Residue replacements in a nanobody designed against a DUF4176 protein

The target was a DUF4176 domain-containing protein from Bacillota: MDKYLPIGSVVLLKNGTKRVMIYGRKQIHIETGKEWDYLACLYPEGNINEEFMYLFNHDQIDKVYYLGYRDDEEVKFVEENLK

The starting nanobody, numbered sequentially along its chain, was: QVQLQESGGGLVQPGSSLRLSCAASGFTDGFGEMHWVRQAPGKGPEWVSIIDQDSDFINYATSVKGRFSISRDNPSKTLYLQMNSLRPEDSAVYYCARNYFDDGVGVARPLAFDYRGQGTQVTVSS

Backbone model:
Amino acid sequence: MDKYLPIGSVVLLKNGTKRVMIYGRKQIHIETGKEWDYLACLYPEGNINEEFMYLFNHDQIDKVYYLGYRDDEEVKFVEENLK
Amino acid sequence: QVQLQESGGGLVQPGSSLRLSCAASGFTDGFGEMHWVRQAPGKGPEWVSIIDQDSDFINYATSVKGRFSISRDNPSKTLYLQMNSLRPEDSAVYYCARNYFDDGVGVARPLAFDYRGQGTQVTVSS
């Protein structure tokens, strides 16, 4: 699977047993300035609060359980803003 | 078990330089992304700097940018902080840290630091 997965994708990370759902992409962590491919929340809990936010890169994904919704709008957004 | 030991602090005059070291051991997942964090008396922790595993990403808090330099030696699992042009407001206990909080996800939450050392005191006074 090529970068970037759509928002709503549910994945498992290489060192994890708990799945996460992607809800942000190409995110900059404001305090450190570091850019990450994905921002995710716990699956199935969702975005509980700011303490349960996870940042990671594409190469850390082990398995994609669900691929998020992808239409022409999503494809255009990725092409124009993320690539 | 991960252990971190900070050293190199001291009492110095404004404008002086110090080099802090952080010796790390017990990493089973490698010597990855590392941070310096400082805490002045009566204040909460203040993030100072980040360096990733390969030193490809480095950044600093605005209060120290241009004066401090973070570096690492991966074979010896040692993290460094070169502090130049020290000011009284840099006085604090300095800790090296990694993010740690394992909800089973496989990555830590941002800035959820794992303080395993006692820190090293830096005091800048005239």

Every structure and binding effect described here came from computation, and none was measured.

The first mutant combined D103E and A108F in the binder's CDR3 loop and came out ahead of the starting design in the prediction. D103 had hydrogen-bonded to target Y54, whereas the longer E103 only grazed target N15, G16 and T17. Neither residue at 108 made a lasting contact, so the contacts did not explain the gain. This mutant became the template, the best design so far and the basis for further replacements.

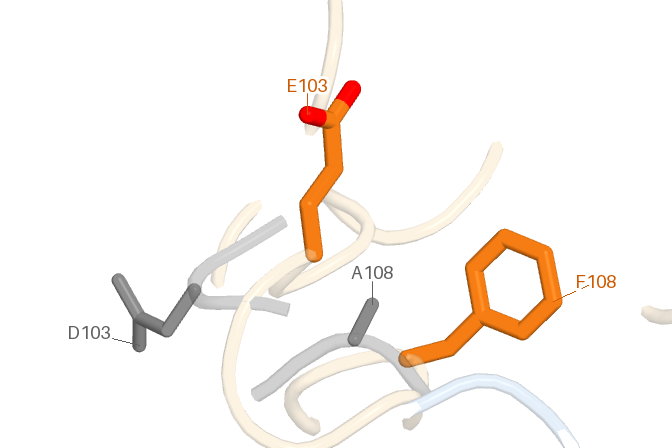
D103E and A108F, with the old binder overlaid on the new pose, old side chains gray and new ones orange; target residues, blue in close-ups, are too distant to appear here. Here and below, any dashes link polar atoms that lie close in one sampled model; the text goes by what most predictions agree on, which may be fewer bonds.

V107A with P110L, both in CDR3, left computed binding about level. L110 kept proline's packing against target H29 and L55 and added backbone hydrogen bonds with H29 and M53. Binder F108 also bonded to the backbone of target L55, but binder R109 and L111 lost contacts, perhaps offsetting these gains. The template was unchanged.

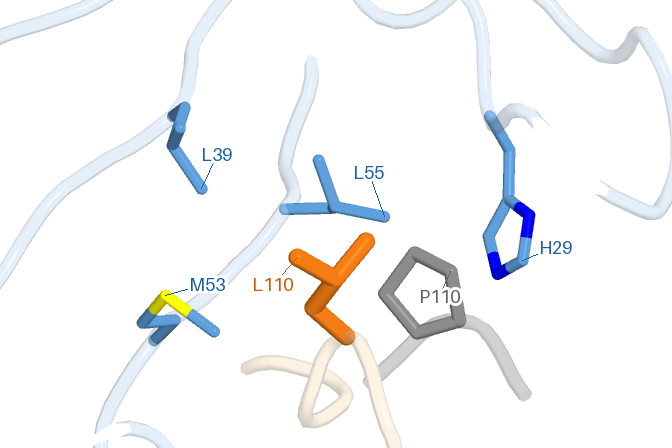
P110L among target H29, L39, M53 and L55, with the old binder overlaid on the new pose.

Pairing D52H in CDR2 with R109Y in CDR3 sent computed binding sharply down. D52 had only brushed target K34, while R109 had rested on target Y54 and hydrogen-bonded to the E51 backbone. The mutant could not be placed reliably on the target, leaving the cause unclear, and was dropped.

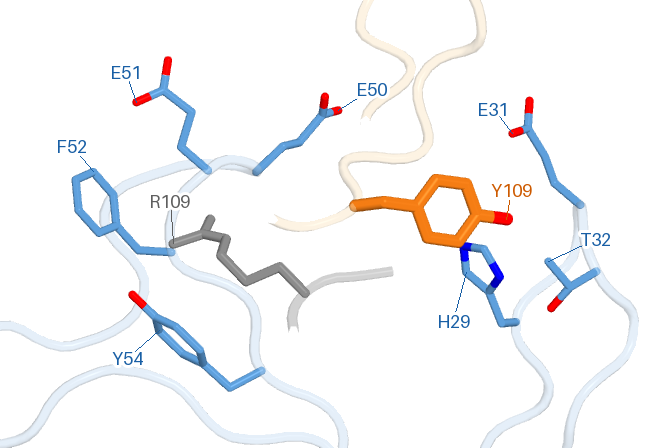
R109Y superimposed on the template's pose, near target E50, E51, F52 and Y54.

On its own, P110D was predicted to destabilize the complex severely. Proline had lain against target H29 and L55, and no dependable binding arrangement emerged with aspartate. A likely reason was the cost of stripping water from a charged group to seat it beside a leucine.

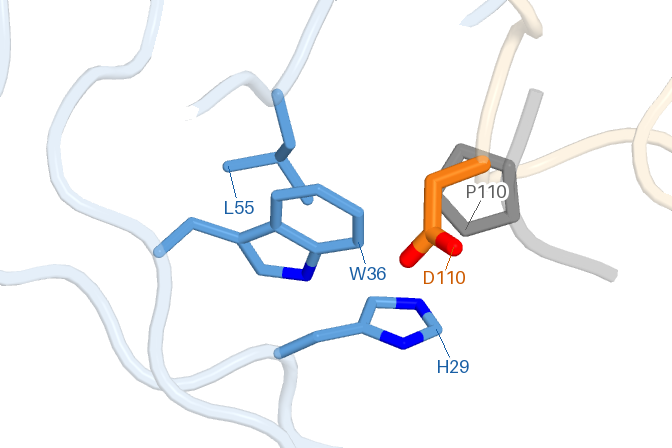
P110D beside target H29, W36 and L55.

The CDR3 replacement G106N fell far behind the template in the prediction. Glycine had made only glancing contact with target N15 and G16, while asparagine packed against N15 and hydrogen-bonded to the target's K14 backbone. Added contacts could not account for the loss. Glycine allows backbone angles that are costly for other residues, and the loop may have needed that freedom.

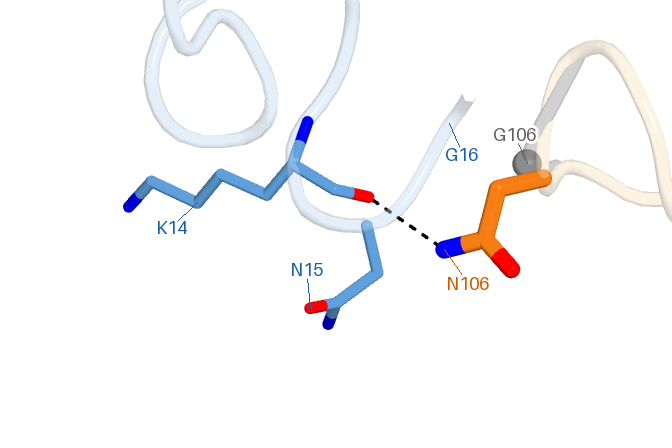
G106N next to target K14, N15 and G16.

R109V performed about the same as the template in silico and was not adopted. Valine gave up arginine's hydrogen bond to the target's E51 backbone and its packing against Y54, with nothing steady in their place. Those contacts therefore seemed to contribute little net benefit.

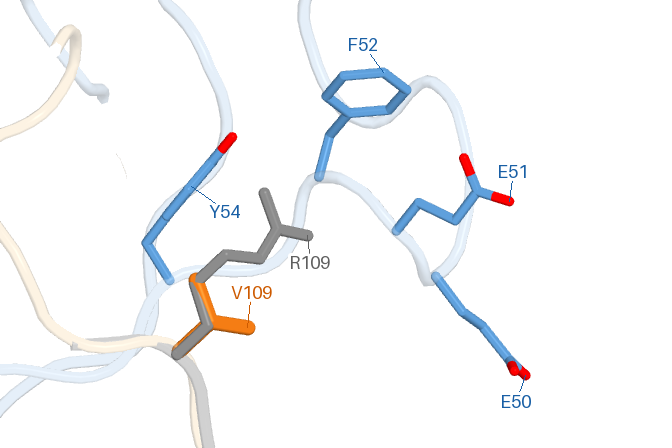
R109V with target E50, E51, F52 and Y54.

A mutant carrying D102I and L111Y, both in CDR3, underperformed by a wide margin in silico. In the template, D102 had leaned on target Y54, and L111 on target H29 and E31. Losing the aspartate or crowding in a tyrosine ring could each have been responsible, but there was no trustworthy model of the new complex to examine.

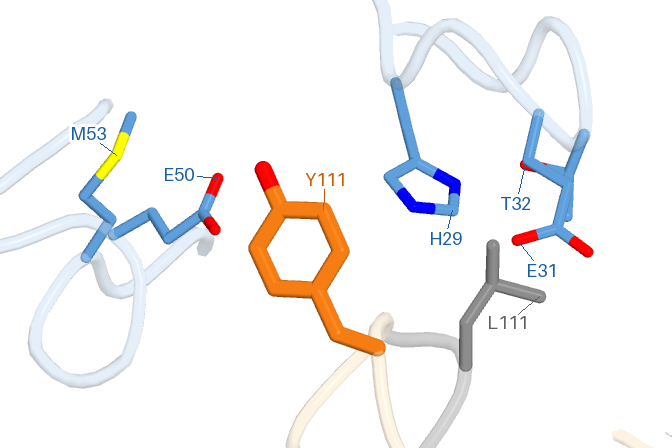
L111Y near target H29, E31, T32, E50 and M53.

With R109F and L111V, computed binding went down. F109 still lay against target Y54 but could not form arginine's hydrogen bond, and the shorter V111 reached target H29 but no longer E31. Since position 109 had tolerated valine, shortening L111 was the likelier cause, although the pair did not isolate it.

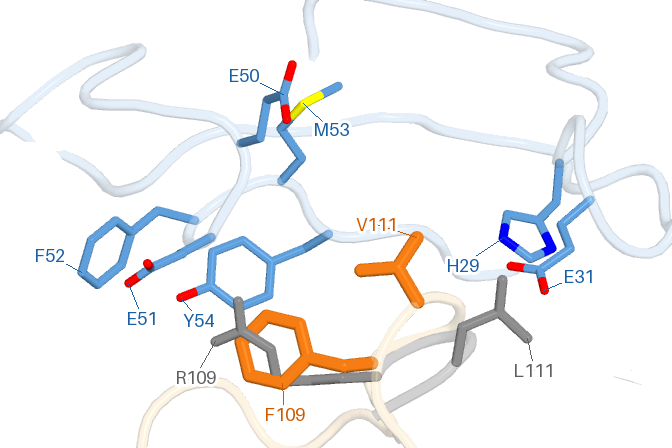
R109F and L111V with nearby target residues, including H29, E31, E51 and Y54.

N59Y in CDR2, together with G106E, came out far behind in the prediction. N59 had hydrogen-bonded to the backbone of target T32, a bond the much longer tyrosine would probably struggle to reproduce. The glycine at 106 was also gone again. With the mutant's placement uncertain, either explanation remained possible.

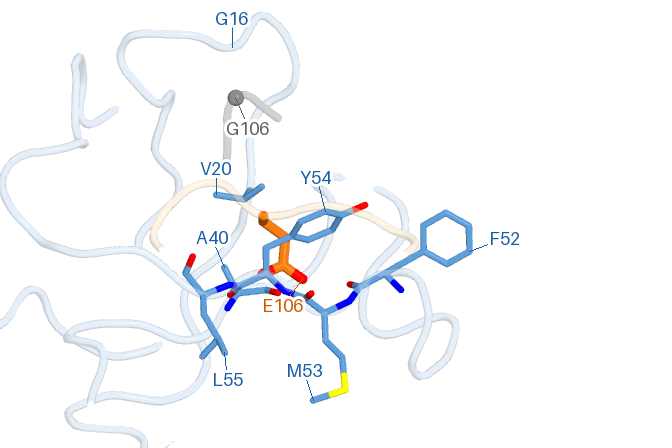
G106E superimposed on the template's pose, with target residues including G16, V20, M53 and Y54.

Combining G106F and R109Y was predicted to destabilize the complex greatly. Aromatic rings replaced the glycine near target N15 and G16 and the arginine on target Y54, and no clear binding mode resulted. This fitted a need for glycine at 106, though R109Y had also appeared in an earlier large loss.

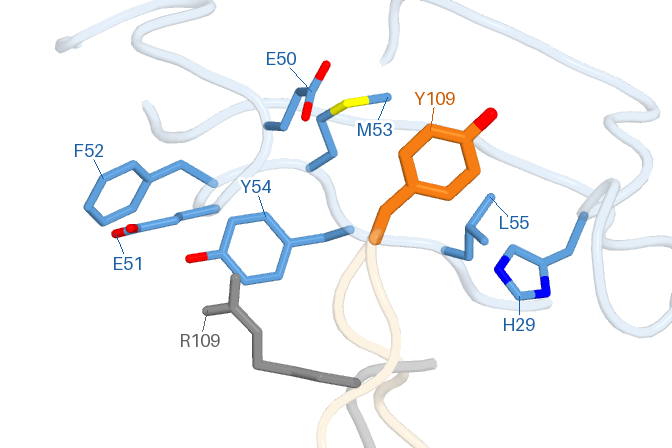
R109Y overlaid on the template's pose, near target H29, E51, F52 and Y54.

E33D in CDR1 and P110A together outperformed the template in silico. The shorter D33 preserved the salt bridge to target K34. A110 packed against target M53 and L55 and formed backbone hydrogen bonds with H29 and M53, while binder L111 shifted from target H29 toward E50. Proline lacks a backbone NH, so replacing it plausibly let the loop pair with the target's main chain. Similar bonds had brought no net gain in the P110L mutant, however, and E33D may have contributed. Both replacements entered the template.

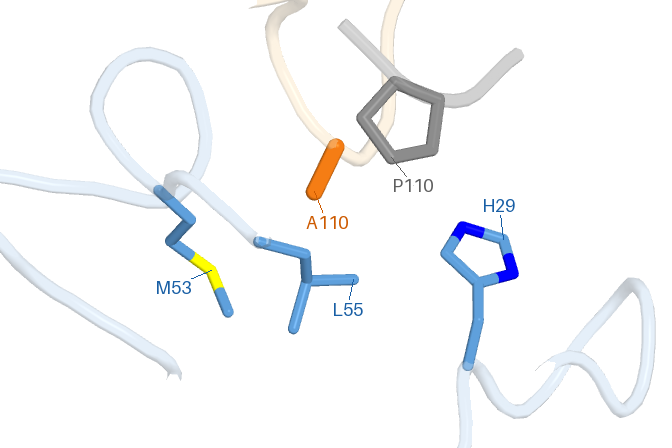
P110A against target H29, M53 and L55.

Computed binding went up with V107G alone. Valine had packed against target L13 and Y54, which glycine scarcely reached. In exchange, binder F108 gained a main-chain hydrogen bond with target L55, and binder D33 and I50 settled against target K34. The same F108 bond had appeared in the V107A mutant, suggesting that a small residue here let the loop approach the target's strand. V107G was carried forward.

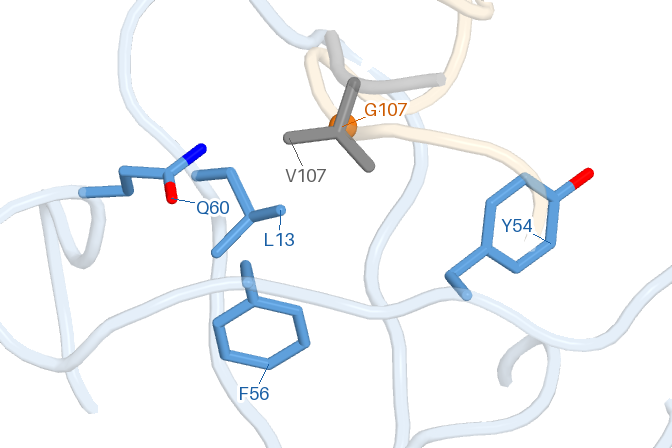
V107G near target L13, Y54, F56 and Q60.

The mutant with E103P and G107R trailed the new template badly in the prediction. Position 103 stayed at the fringe of the interface. R107 spread across target L13, W36, Y54 and F56 and hydrogen-bonded to the L55 backbone, but binder F108 lost its own bond to that residue. Arginine may have displaced the loop, or proline may have restricted its shape.

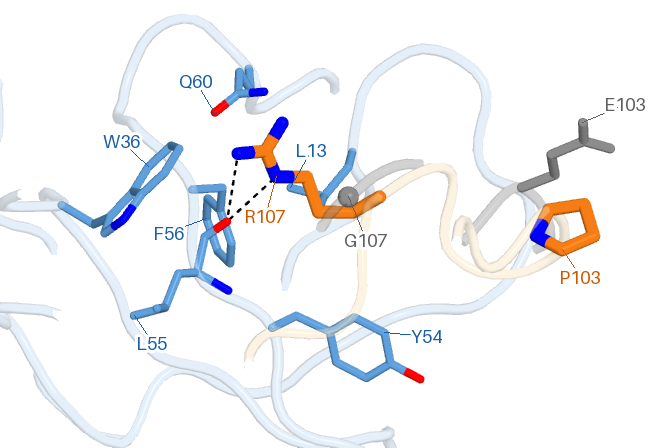
G107R and E103P with target L13, W36, Y54, L55, F56 and Q60.

I50L in CDR2 plus G107E also lowered computed binding steeply. L50 touched target T32 and K34, as isoleucine had. E107 packed against target L13, L55 and F56 and hydrogen-bonded to Q60, yet the main-chain bond between binder F108 and target L55 vanished again. Neither mutant isolated position 107, but both suggested that a long side chain there cost more than its contacts returned.

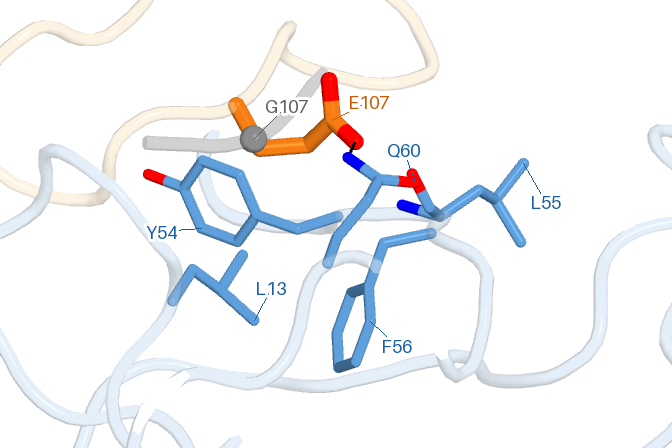
G107E among target L13, Y54, L55, F56 and Q60.

When F57R in CDR2 was paired with D102V, the mutant heavily underperformed in silico. F57 had covered target G33 and K34, and D102 in this template both touched and hydrogen-bonded to target Y54. No reliable complex emerged. Arginine could have been repelled by the target's lysine, and valine's side chain cannot accept a hydrogen bond, so both replacements were suspect.

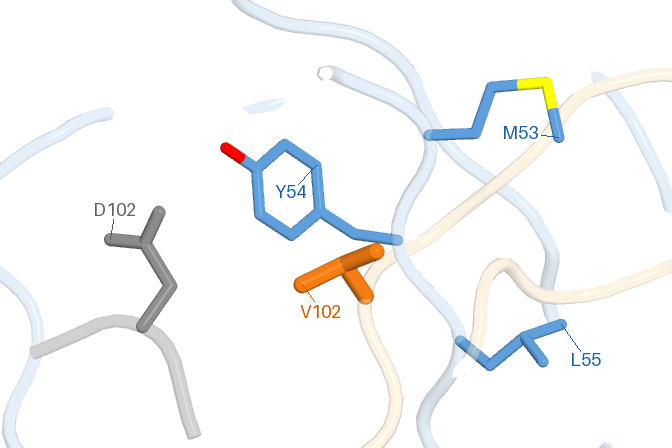
D102V superimposed on the template's pose, beside target M53, Y54 and L55.

A110I and L111G were jointly predicted to destabilize the complex. I110 retained the main-chain pairing with target M53 but lost the backbone bond to H29, possibly because isoleucine branches close to the backbone. G111 gave up leucine's packing against target E50 and M53. Either loss could have mattered, and the template was retained.

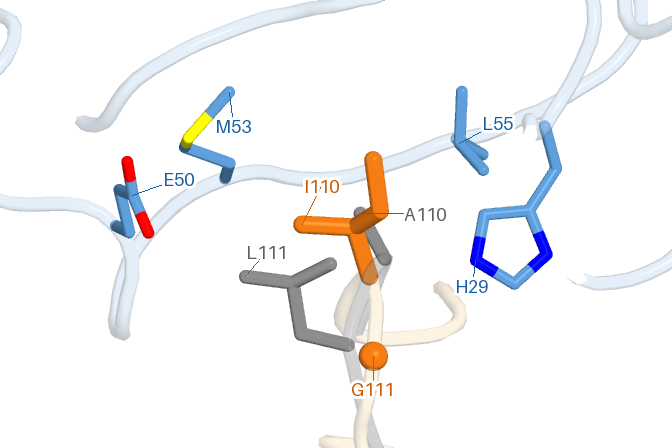
A110I and L111G with target H29, E50, M53 and L55.

Introducing F57M along with V105M in CDR3 put the mutant far behind in the prediction. M57 stayed on target G33 but lost K34, whose long side chain can lie favorably against an aromatic ring. M105 reached target L42 at the expense of V20, and binder G104 lost its main-chain bond with target K18. Flexible methionine may have been a poor match in shape at either site.

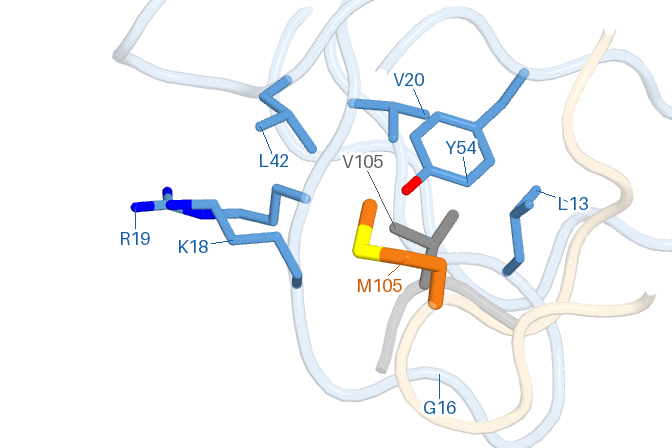
V105M surrounded by target residues including K18, V20, L42 and Y54.

V105I with A110M was predicted to stabilize the complex. I105 kept valine's contacts with target K18, V20 and Y54 and added L42, apparently filling this largely hydrophobic patch while preserving valine's branched shape. M110 maintained alanine's backbone bonds and its packing against target M53 and L55. Their separate contributions were unknown, and both joined the template.

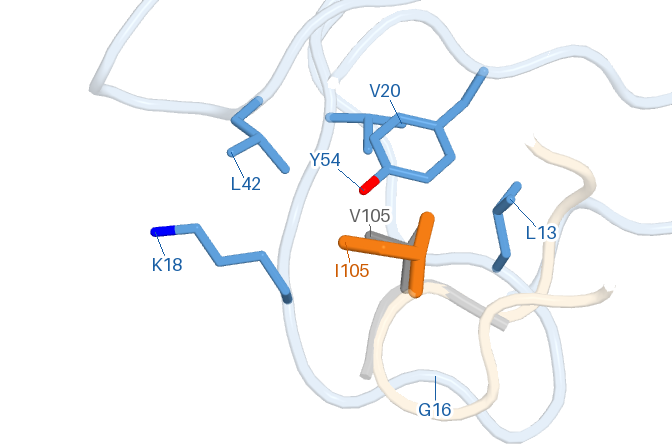
V105I amid target L13, G16, K18, V20, L42 and Y54.

Computed binding dropped when I105V was combined with L111T. Valine no longer reached target L42. T111 exchanged leucine's packing against target E50 and M53 for a hydrogen bond to the E50 backbone, and binder F108 lost contact with target W36. The new polar bond seemingly did not repay the lost packing, and neither replacement was kept.

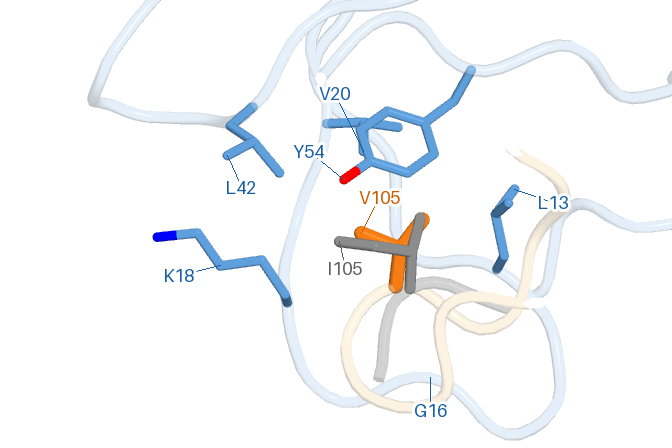
I105V amid target L13, G16, K18, V20, L42 and Y54.

The best design overall carried E33D, D103E, V105I, V107G, A108F and P110M. It came out far ahead of the starting nanobody in the prediction, and its interface was modelled with confidence.

Its sequence was: QVQLQESGGGLVQPGSSLRLSCAASGFTDGFGDMHWVRQAPGKGPEWVSIIDQDSDFINYATSVKGRFSISRDNPSKTLYLQMNSLRPEDSAVYYCARNYFDEGIGGFRMLAFDYRGQGTQVTVSS

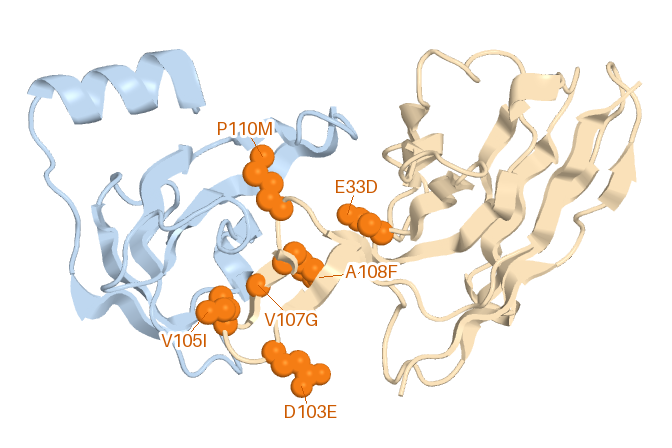
The whole final complex, with the target pale blue, the binder pale orange and side chains that differ from the start shown as orange spheres.

Overall, the predictions favored a CDR3 that hydrogen-bonded to the target backbone to backbone: binder G104 with target T17 and K18, binder F108 with target L55, and binder M110 with target M53. They preferred glycine at binder positions 106 and 107, probably because it let the loop bend and lie close. Nonpolar packing completed the fit, with isoleucine at 105 against target V20, L42 and Y54, alanine or methionine at 110 against target M53 and L55, and leucine at 111 against target E50 and M53. These packing preferences rested mostly on paired replacements. Arginine at 109 appeared dispensable.

The favored designs also kept an acidic residue at binder position 33 for target K34, and aspartate at 102 for target Y54. Framework W47 and the CDR2 residues I50, F57 and N59 covered the target's stretch from E31 to K34. The predictions argued most directly against aspartate at 110 and asparagine at 106. Less directly, they disfavored other side chains at 106, long charged residues at 107, tyrosine at 109, and replacing binder F57, N59, D102 or L111. Extra side-chain contacts were a poor guide to predicted binding when they came at the expense of a loop glycine or a main-chain hydrogen bond.